# Shaping a minibinder against an AN1-type domain protein

Our target is an AN1-type domain-containing protein from a Chloroflexota bacterium: MPIGPALAVPKRPRGAAPGIGGGAVRTQTCGFGSGFMRRGCRRLAITDCVYCGRPFCEEHGERAEDYMDVCAGKRCSEKLRDVRAHGAWRRSMSEANRVSVCALEGCVERMRHQCSRCRLLFCREHIREREIADHSVQPPAKVLAVVCTHCQERRKLWD

Our starting design is a helical minibinder of 65 residues: QSRLRELIERRLSRKDFRRLMRALHRRFPYDPEARYRIIEEVIERLEYDDSGKDFDEILQEVLNQ

Modelled complex:
């Protein structure tokens, strides 16, 4: 079996010149509280929010697990809270799947199908093939997916 | 996880790394396993891609498959 990718030379360096790219020093200020006719916080930003793109300082955001840098803005902090709650929910419900039971809370039926969204396994009654919106493109595309009851009721988590 | 983080930081400029993380958290905010699979594929293509594609092209191809 020919497994000789030694001829594949990775494309390096990209923006690796000294003082260029991510290494360049820029004075960026925290954008917390900025908006129409508002300049916002002026402390030095440490990073940018993954949800809104706004730079933020150590006082106005956090650097969370899995490289999740999120500012303290209401929409962004609420999204982070929802993401964390979903993760905790998923971990809790996955225990049912370890004993071959549907992941919907309180259900005791045997698991059968995997949800395209949360990836947990559900019985026939708690999962359906559904037309859902894929918001990763503009305008949103409609796609057919197998989705559990929980993820359908909480479809806004996937926007 | 820490091994993958080190590989990413060695292979990507800070700008490209932040763009990758933003794209992944926008596309898969609730699915860390999907994010890690995409990261691994992007790194693999950067290691072995001799087609002349840049990071942006590779990222779009991986996200659209």
């Amino acid at each position: 079996m020919p497994i000789g990718p030694a001829l594949a030379v990775p494309k390096r360096p990209r923006g690796a010149a000294p003082g260029i790219g991510g290494g360049a020093v820029r004075t960026q200020t925290c954008g917390f509280g900025s908006g129409f006719m508002r300049r916002g916080c002026r402390r030095l930003a440490i990073t940018d929010c993954v949800y809104c793109g706004r730079p933020f300082c150590e006082e106005h955001g956090e650097r969370a697990e899995d490289y999740m840098d999120v500012c303290a803005g209401k929409r962004c902090s609420e999204k982070l809270r929802d993401v964390r709650a979903h993760g905790a929910w998923r971990r809790s419900m996955s225990e049912a799947n370890r004993v071959s039971v549907c992941a919907l809370e309180g259900c005791v039926e045997r698991m059968r199908h995997q949800c395209s969204r949360c990836r947990l396994l559900f019985c026939r009654e708690h999962i359906r093939e559904r037309e859902i919106a894929d918001h990763s493109v503009q305008p949103p595309a409609k796609v057919l997916a197998v989705v559990c009851t929980h993820c359908q009721e909480r479809r806004k988590l996937w926007d | 996880q820490s091994r993958l983080r080190e590989l990413i930081e060695r292979r990507l400029s800070r700008k490209d790394f932040r763009r990758l993380m933003r794209a992944l958290h926008r596309r898969f905010p609730y699915d860390p396993e999907a994010r890690y699979r995409i990261i691994e594929e992007v790194i693999e293509r950067l290691e072995y891609d001799d087609s002349g594609k840049d990071f942006d092209e590779i990222l779009q191809e991986v996200l659209n498959q």

The site centres on the target's V50, D66 and Y67. The binder's second helix lies across it, with F17 and M21 against target Y67, R22 and H25 against target V50, and R18 in a salt bridge with target D48. From the binder's third helix, R35 and Y36 reach target D66. Between these helices, binder Y30 rests against the target's V83, H86, L157 and W158.

Every structure and outcome here is computed, and no binding has been measured.

## R10E and E40I

We begin with R10E in the first helix and E40I in the third, a pair predicted to be beneficial. Neither original residue holds a steady contact. I40 still has none, while E10 grazes the target's R12 and I20 to G22. The binder shifts, giving up its salt bridges to target D48 and D66, while its H25 and R26 gain hydrogen bonds to the backbone of target Y67 and D159. Removing a positive charge near target R12 may help, but we cannot separate the substitutions. This becomes the running best.

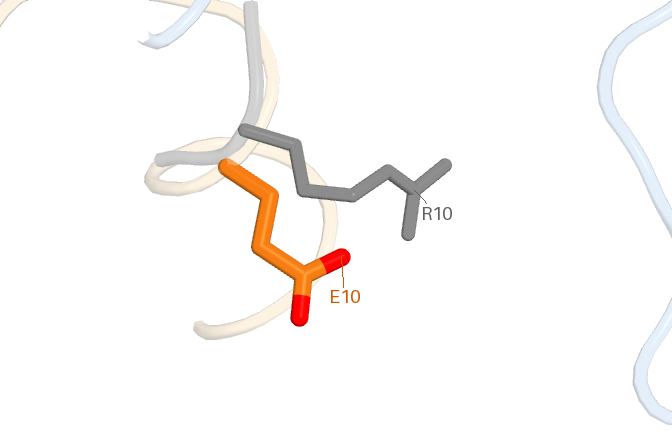
R10E, with the old binder laid onto the new pose, the old side chain gray and the new orange; target residues, blue in these close-ups, are too distant to appear here. The close-ups each come from a single predicted structure, whose polar contacts are dashed; the text goes by what most predictions agree on, which may be fewer bonds.

## S2M and R22Q

Adding S2M and R22Q is also predicted to be beneficial. Position 2, near the binder's N-terminus, stays out of contact. In the second helix, R22 lies against target V50, whereas Q22 hydrogen-bonds to the backbone of target G53. A shorter, neutral amide plausibly suits this exposed backbone, though the pose also moves and binder H25 picks up target Y51. We carry both substitutions forward.

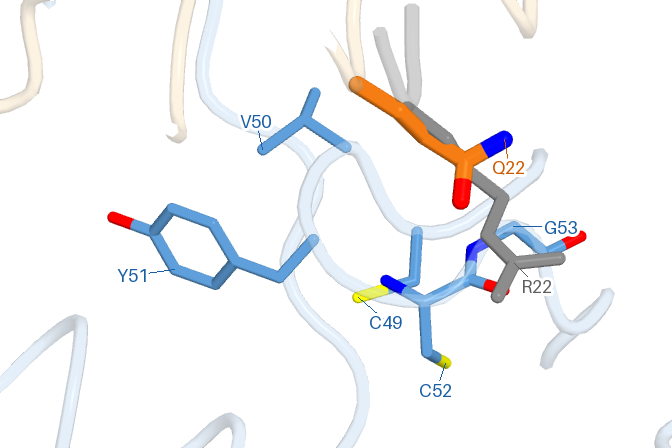
R22Q beside target residues C49 to G53.

## Q1L and Q60M

With Q1L and Q60M, the predicted effect is deleterious. The binder's first residue makes no steady contact in either form. In the fourth helix, Q60 rests on target V137, and M60 loses that contact as the binder moves and its R19 lets go of the target's S136 backbone. A polar side chain may suit position 60 better, but we keep the running best without knowing which substitution is responsible.

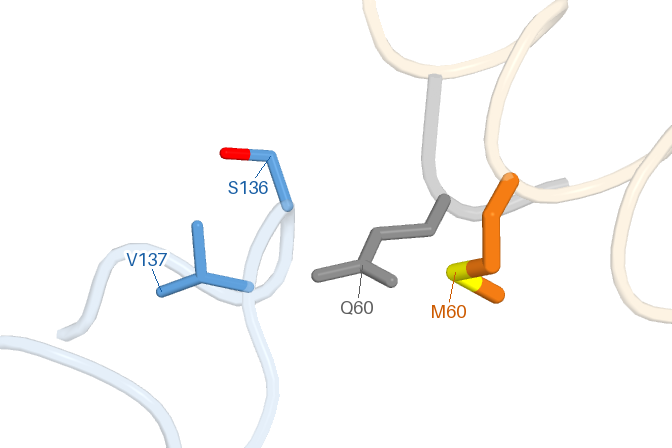
Q60M near target S136 and V137.

## E10K, R26V and E44H

The combination of E10K, R26V and E44H is predicted to be strongly deleterious. It yields no reliable placement of the binder, so we can read only the old contacts. E10 has a backbone hydrogen bond to target R12, R26 both rests on and hydrogen-bonds to target H135, and E44 has no steady partner. Lysine might be repelled by target R12, and valine cannot form side-chain hydrogen bonds, but these are only candidate explanations. We discard all three.

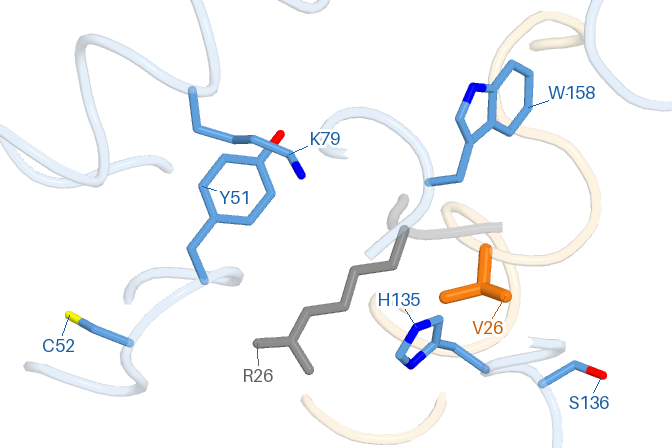
R26V among target Y51, K79, H135 and W158.

## R27A

On its own, R27A is predicted to be beneficial. In the loop after the binder's second helix, R27 hydrogen-bonds to the backbone of target S116. Alanine gives that up and sits against target S136, while the binder's P29 and Y30 leave target R117 and C118. The inference is that a small side chain lets this loop settle more favorably, even at the cost of a hydrogen bond. A27 joins the running best.

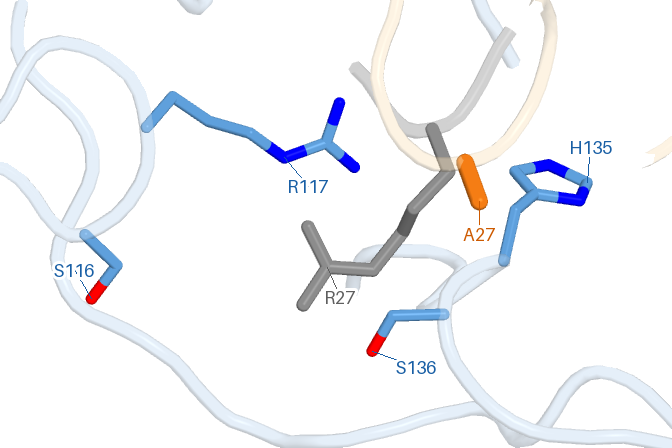
R27A with target S116, R117, H135 and S136.

## L12F, R18E and N64K

Next come L12F, R18E and N64K, which together are predicted to be deleterious. In the binder's first loop, F12 turns a glancing contact with target I20 into a hydrogen bond between backbones. In the second helix, R18 lies against target D48 and G53; E18 finds a salt bridge to target R26 but brings negative charge up to D48. Near the C-terminus, K64 loses the hydrogen bond from N64 to the target's Q138 backbone. Either the repulsion or that loss could matter, and the running best stands.

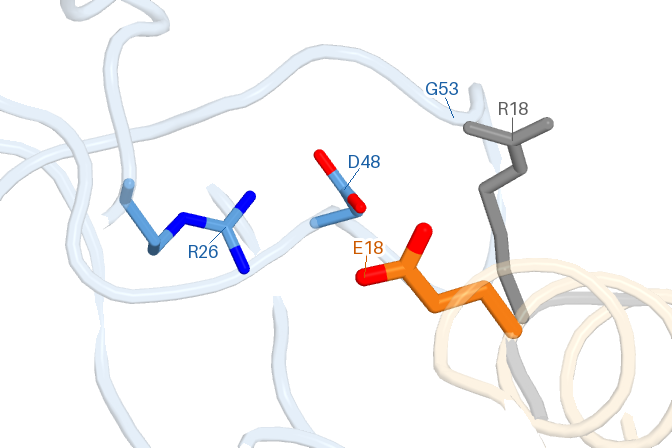
R18E with target R26, D48 and G53.

## R3S, F17R and F55V

For R3S, F17R and F55V, the prediction is a beneficial change. The local contacts explain little: binder positions 3 and 55 have no steady partner before or after, and F17, by now out of contact, becomes an arginine that only brushes target Y67. Look instead at the binder's first helix. Its Q1 and L4 release target Y67, I8 takes their place, and E9 gains a hydrogen bond to Y67 and a salt bridge to target R63. That rearrangement may underlie the gain, and all three substitutions go forward.

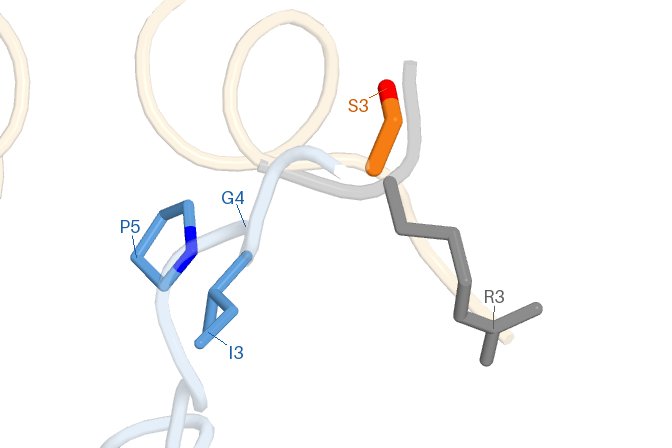
R3S near target I3, G4 and P5.

## E47W

The single substitution E47W is predicted to be neutral. In the binder's third helix, E47 merely skims target K11, whereas tryptophan spreads over the target's P10 to P13 and A16. Why does the added contact bring nothing? This stretch is rich in proline and glycine and may be too flexible to offer a firm surface. We retain E47.

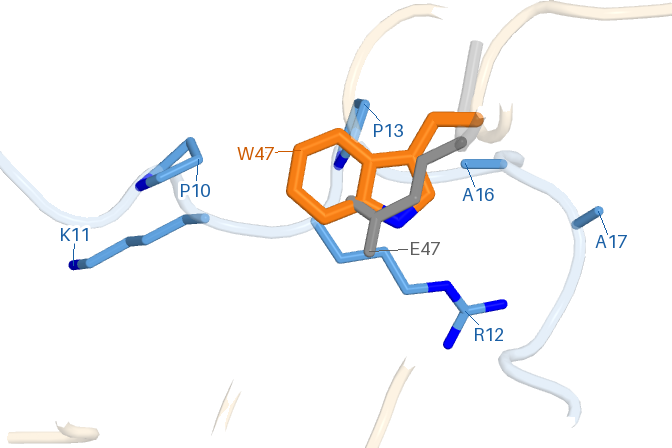
W47 replacing E47 beside target P10 to P13, A16 and A17.

## R26N and L63A

A neutral result is predicted for R26N with L63A. Binder R26 hydrogen-bonds to the backbone of target W158 and D159, but sits near the like charge of target K79. N26 instead hydrogen-bonds to K79 and the target's Y51 backbone, still touching H135. In the fourth helix, A63 retains only a trace of leucine's contact with target S136. Gains and losses may cancel, so the running best is unchanged.

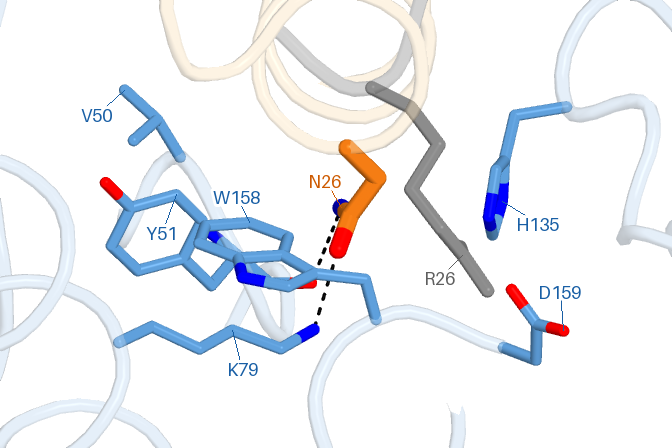
R26N among target Y51, K79, H135, W158 and D159.

## L4F and R14K

L4F and R14K are likewise predicted to be neutral. Binder position 4 stays off the target. At the start of the second helix, K14 exchanges arginine's salt bridge with target D48 for a hydrogen bond to target Q28. That salt bridge appears replaceable, but we adopt neither substitution.

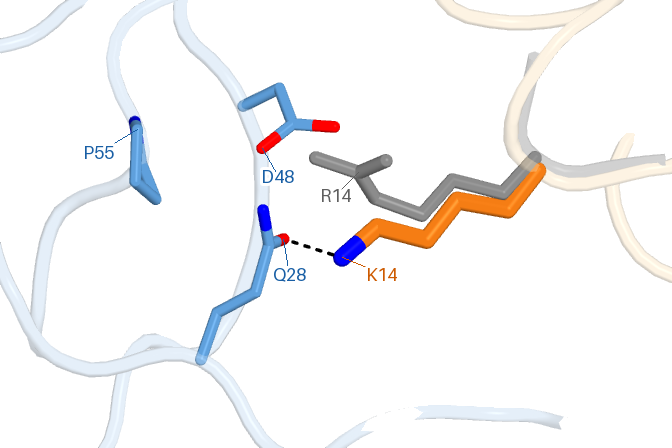
R14K with target Q28, D48 and P55.

## R17Y and H25R

Putting R17Y and H25R into the second helix is predicted to be strongly deleterious, and no dependable complex emerges. R17 has only a marginal contact with target Y67. H25 is much more involved, nestling against target V50 and Y51 and hydrogen-bonding to the Y67 backbone. A long, charged arginine may not fit where that compact ring does, although Y17 could contribute. The running best stays.

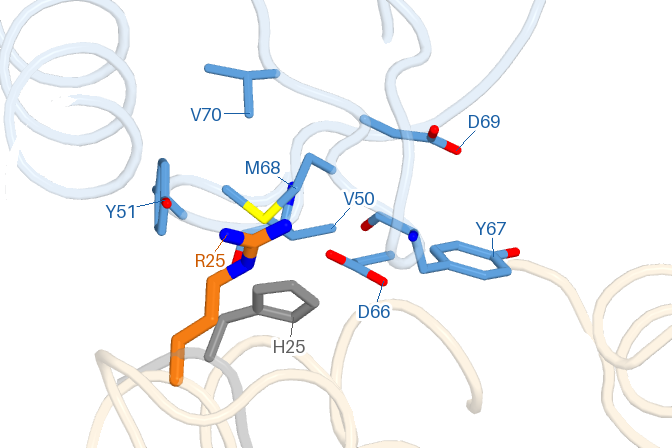
H25R, with the variant laid onto the earlier design's pose, beside target V50, Y51 and D66 to V70.

## E10Q and R17L

The design with E10Q and R17L has a deleterious predicted outcome. Binder E10 has no steady contact here, and Q10 just reaches target G22. L17 lies more fully against target Y67 than arginine does, but binder I8 loses that ring, and binder Y30 and Q60 lose contacts with target D82 and Q138. A closer local fit may come at a cost elsewhere, and we drop the pair.

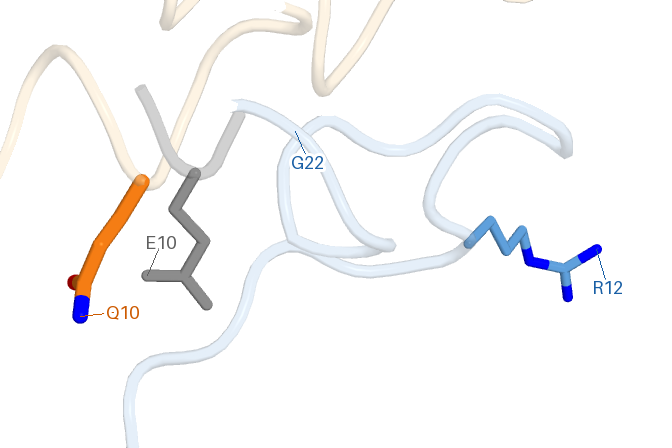
E10Q near target R12 and G22.

## A27Y, Y36M and N64F

Together, A27Y, Y36M and N64F are predicted to be deleterious. Y27 touches target H135, as A27 now does, and F64 goes from asparagine's slight contact with target V137 to lying against S136 and V137. In the third helix, M36 abandons tyrosine's hydrogen bond and packing with target D66. The binder moves, and its R35 also releases D66. Bulk at 27 or the loosened hold on D66 could be the cause; none of the three is kept.

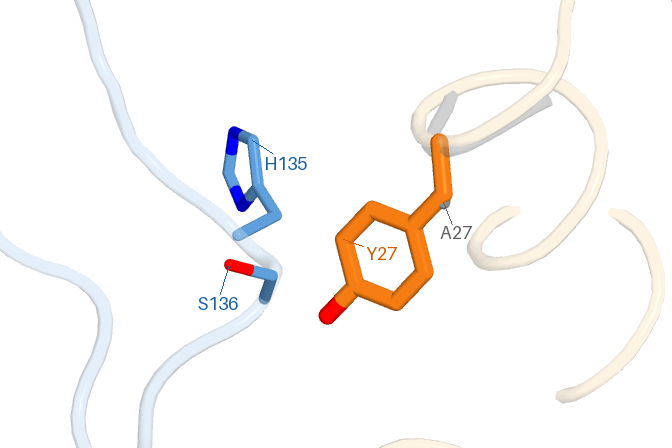
A27Y beside target H135 and S136.

## E47W and Q60S

Pairing E47W with Q60S gives a neutral prediction. Tryptophan again covers the target's P10 to P13 and A16. Binder S60 loses glutamine's packing against target Q138 but preserves the hydrogen bond to its backbone, which fits the idea that position 60 suits a polar group. The running best remains in place.

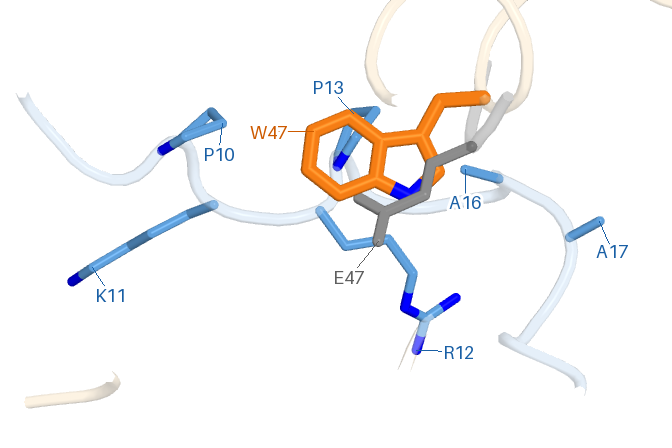
E47W against target P10 to P13, A16 and A17.

## E10S, A23P and R35Y

The predicted effect of E10S, A23P and R35Y is neutral. S10 is as free of steady contacts as E10, so a negative charge there seems dispensable. P23 loses alanine's faint contact with target Q138, and Y35 lies against target D66 instead of hydrogen-bonding to its backbone. Proline usually disturbs a helix, and the contacts do not tell us why it passes here. We leave these substitutions behind.

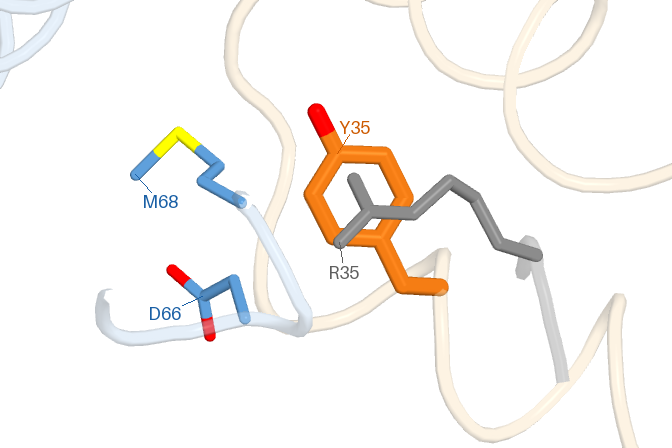
R35Y with target D66 and M68.

## R18K and L59H

R18K with L59H is predicted to be neutral as well. Binder K18 keeps arginine's contacts with target D48 and G53 and adds a hydrogen bond to the G53 backbone. In the fourth helix, H59 touches target Q138 more lightly than leucine does. Unlike glutamate, lysine preserves the positive charge beside D48, which may be why it is tolerated. Neither substitution is carried forward.

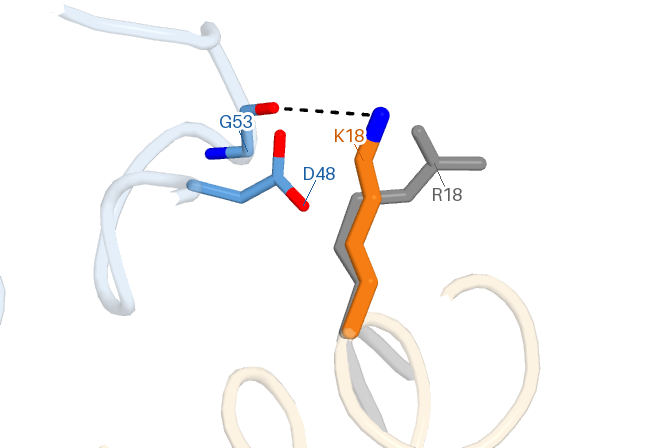
R18K beside target D48 and G53.

## A27Y and E47M

Combining A27Y with E47M is predicted to be deleterious. Binder Y27 keeps the contact with target H135 and adds a hydrogen bond to target Q138, while M47 moves from target K11 to L7. As the binder shifts, its R35 and Y36 lose contacts with target D66. Both designs containing Y27 fare worse, suggesting that bulk is unwelcome here, though neither isolates it. The running best holds.

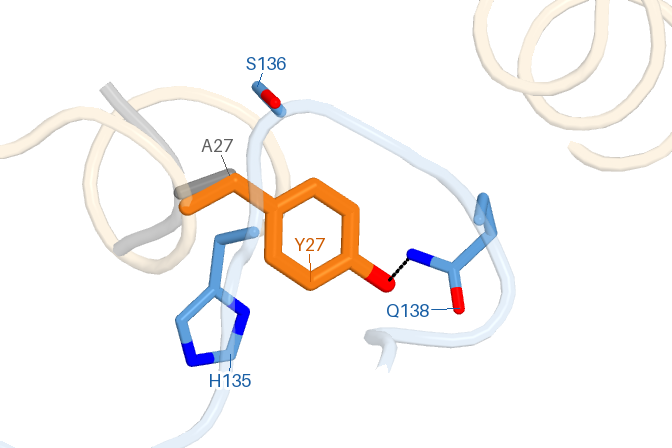
A27Y with target H135, S136 and Q138.

## F28L, Y36N and E47D

With F28L, Y36N and E47D, we get a neutral prediction. L28, in the binder's central loop, and D47 lose slight contacts with target S136 and K11, respectively. N36 only grazes target D66, so tyrosine's hydrogen bond there appears not to be essential. We keep the running best.

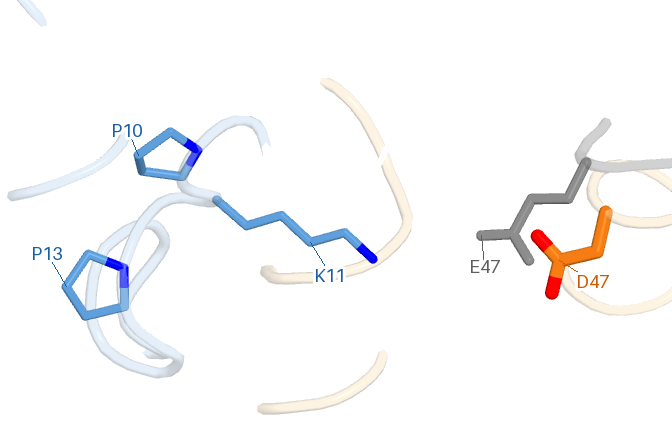
E47D near target P10, K11 and P13.

## What this target wants

The overall best design carries S2M, R3S, R10E, F17R, R22Q, R27A, E40I and F55V. It is predicted to be far better than the start, with a confidently modelled interface.

Its sequence is: QMSLRELIEERLSRKDRRRLMQALHRAFPYDPEARYRIIIEVIERLEYDDSGKDVDEILQEVLNQ

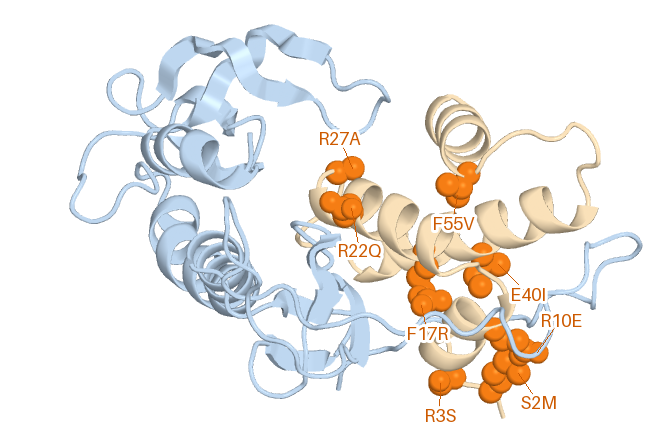
The whole final complex, with the target pale blue, the binder pale orange and side chains that differ from the start as orange spheres.

The predictions favor a second helix that fits closely over target V50, Y51 and Y67, with hydrophobic M21, a compact ring at H25 and a neutral amide at Q22. They favor positive side chains at binder positions 14 and 18, near target D48, and a hydrogen-bonding one at 26, where arginine and asparagine both serve.

Around this centre, the binder's I8 covers target Y67, its E9 pairs with target R63, and its Y30 lies against target D82, V83 and H86. These positions are never varied, so their roles rest on the modelled structure alone. Binder positions 35 and 36 meet target D66 and tolerate some change, while a polar residue at 60 reaches the target's Q138 backbone.

The clearest predicted preference is for small alanine over arginine at binder position 27. More tentatively, because they come in combinations, the predictions argue against tyrosine at 27, arginine at 25, valine at 26, glutamate at 18 and leucine or tyrosine at 17. Extra contact with the target's N-terminal stretch brings no predicted gain from position 47, so the predictions favor preserving the fit over V50, Y51 and Y67 ahead of simply enlarging the interface.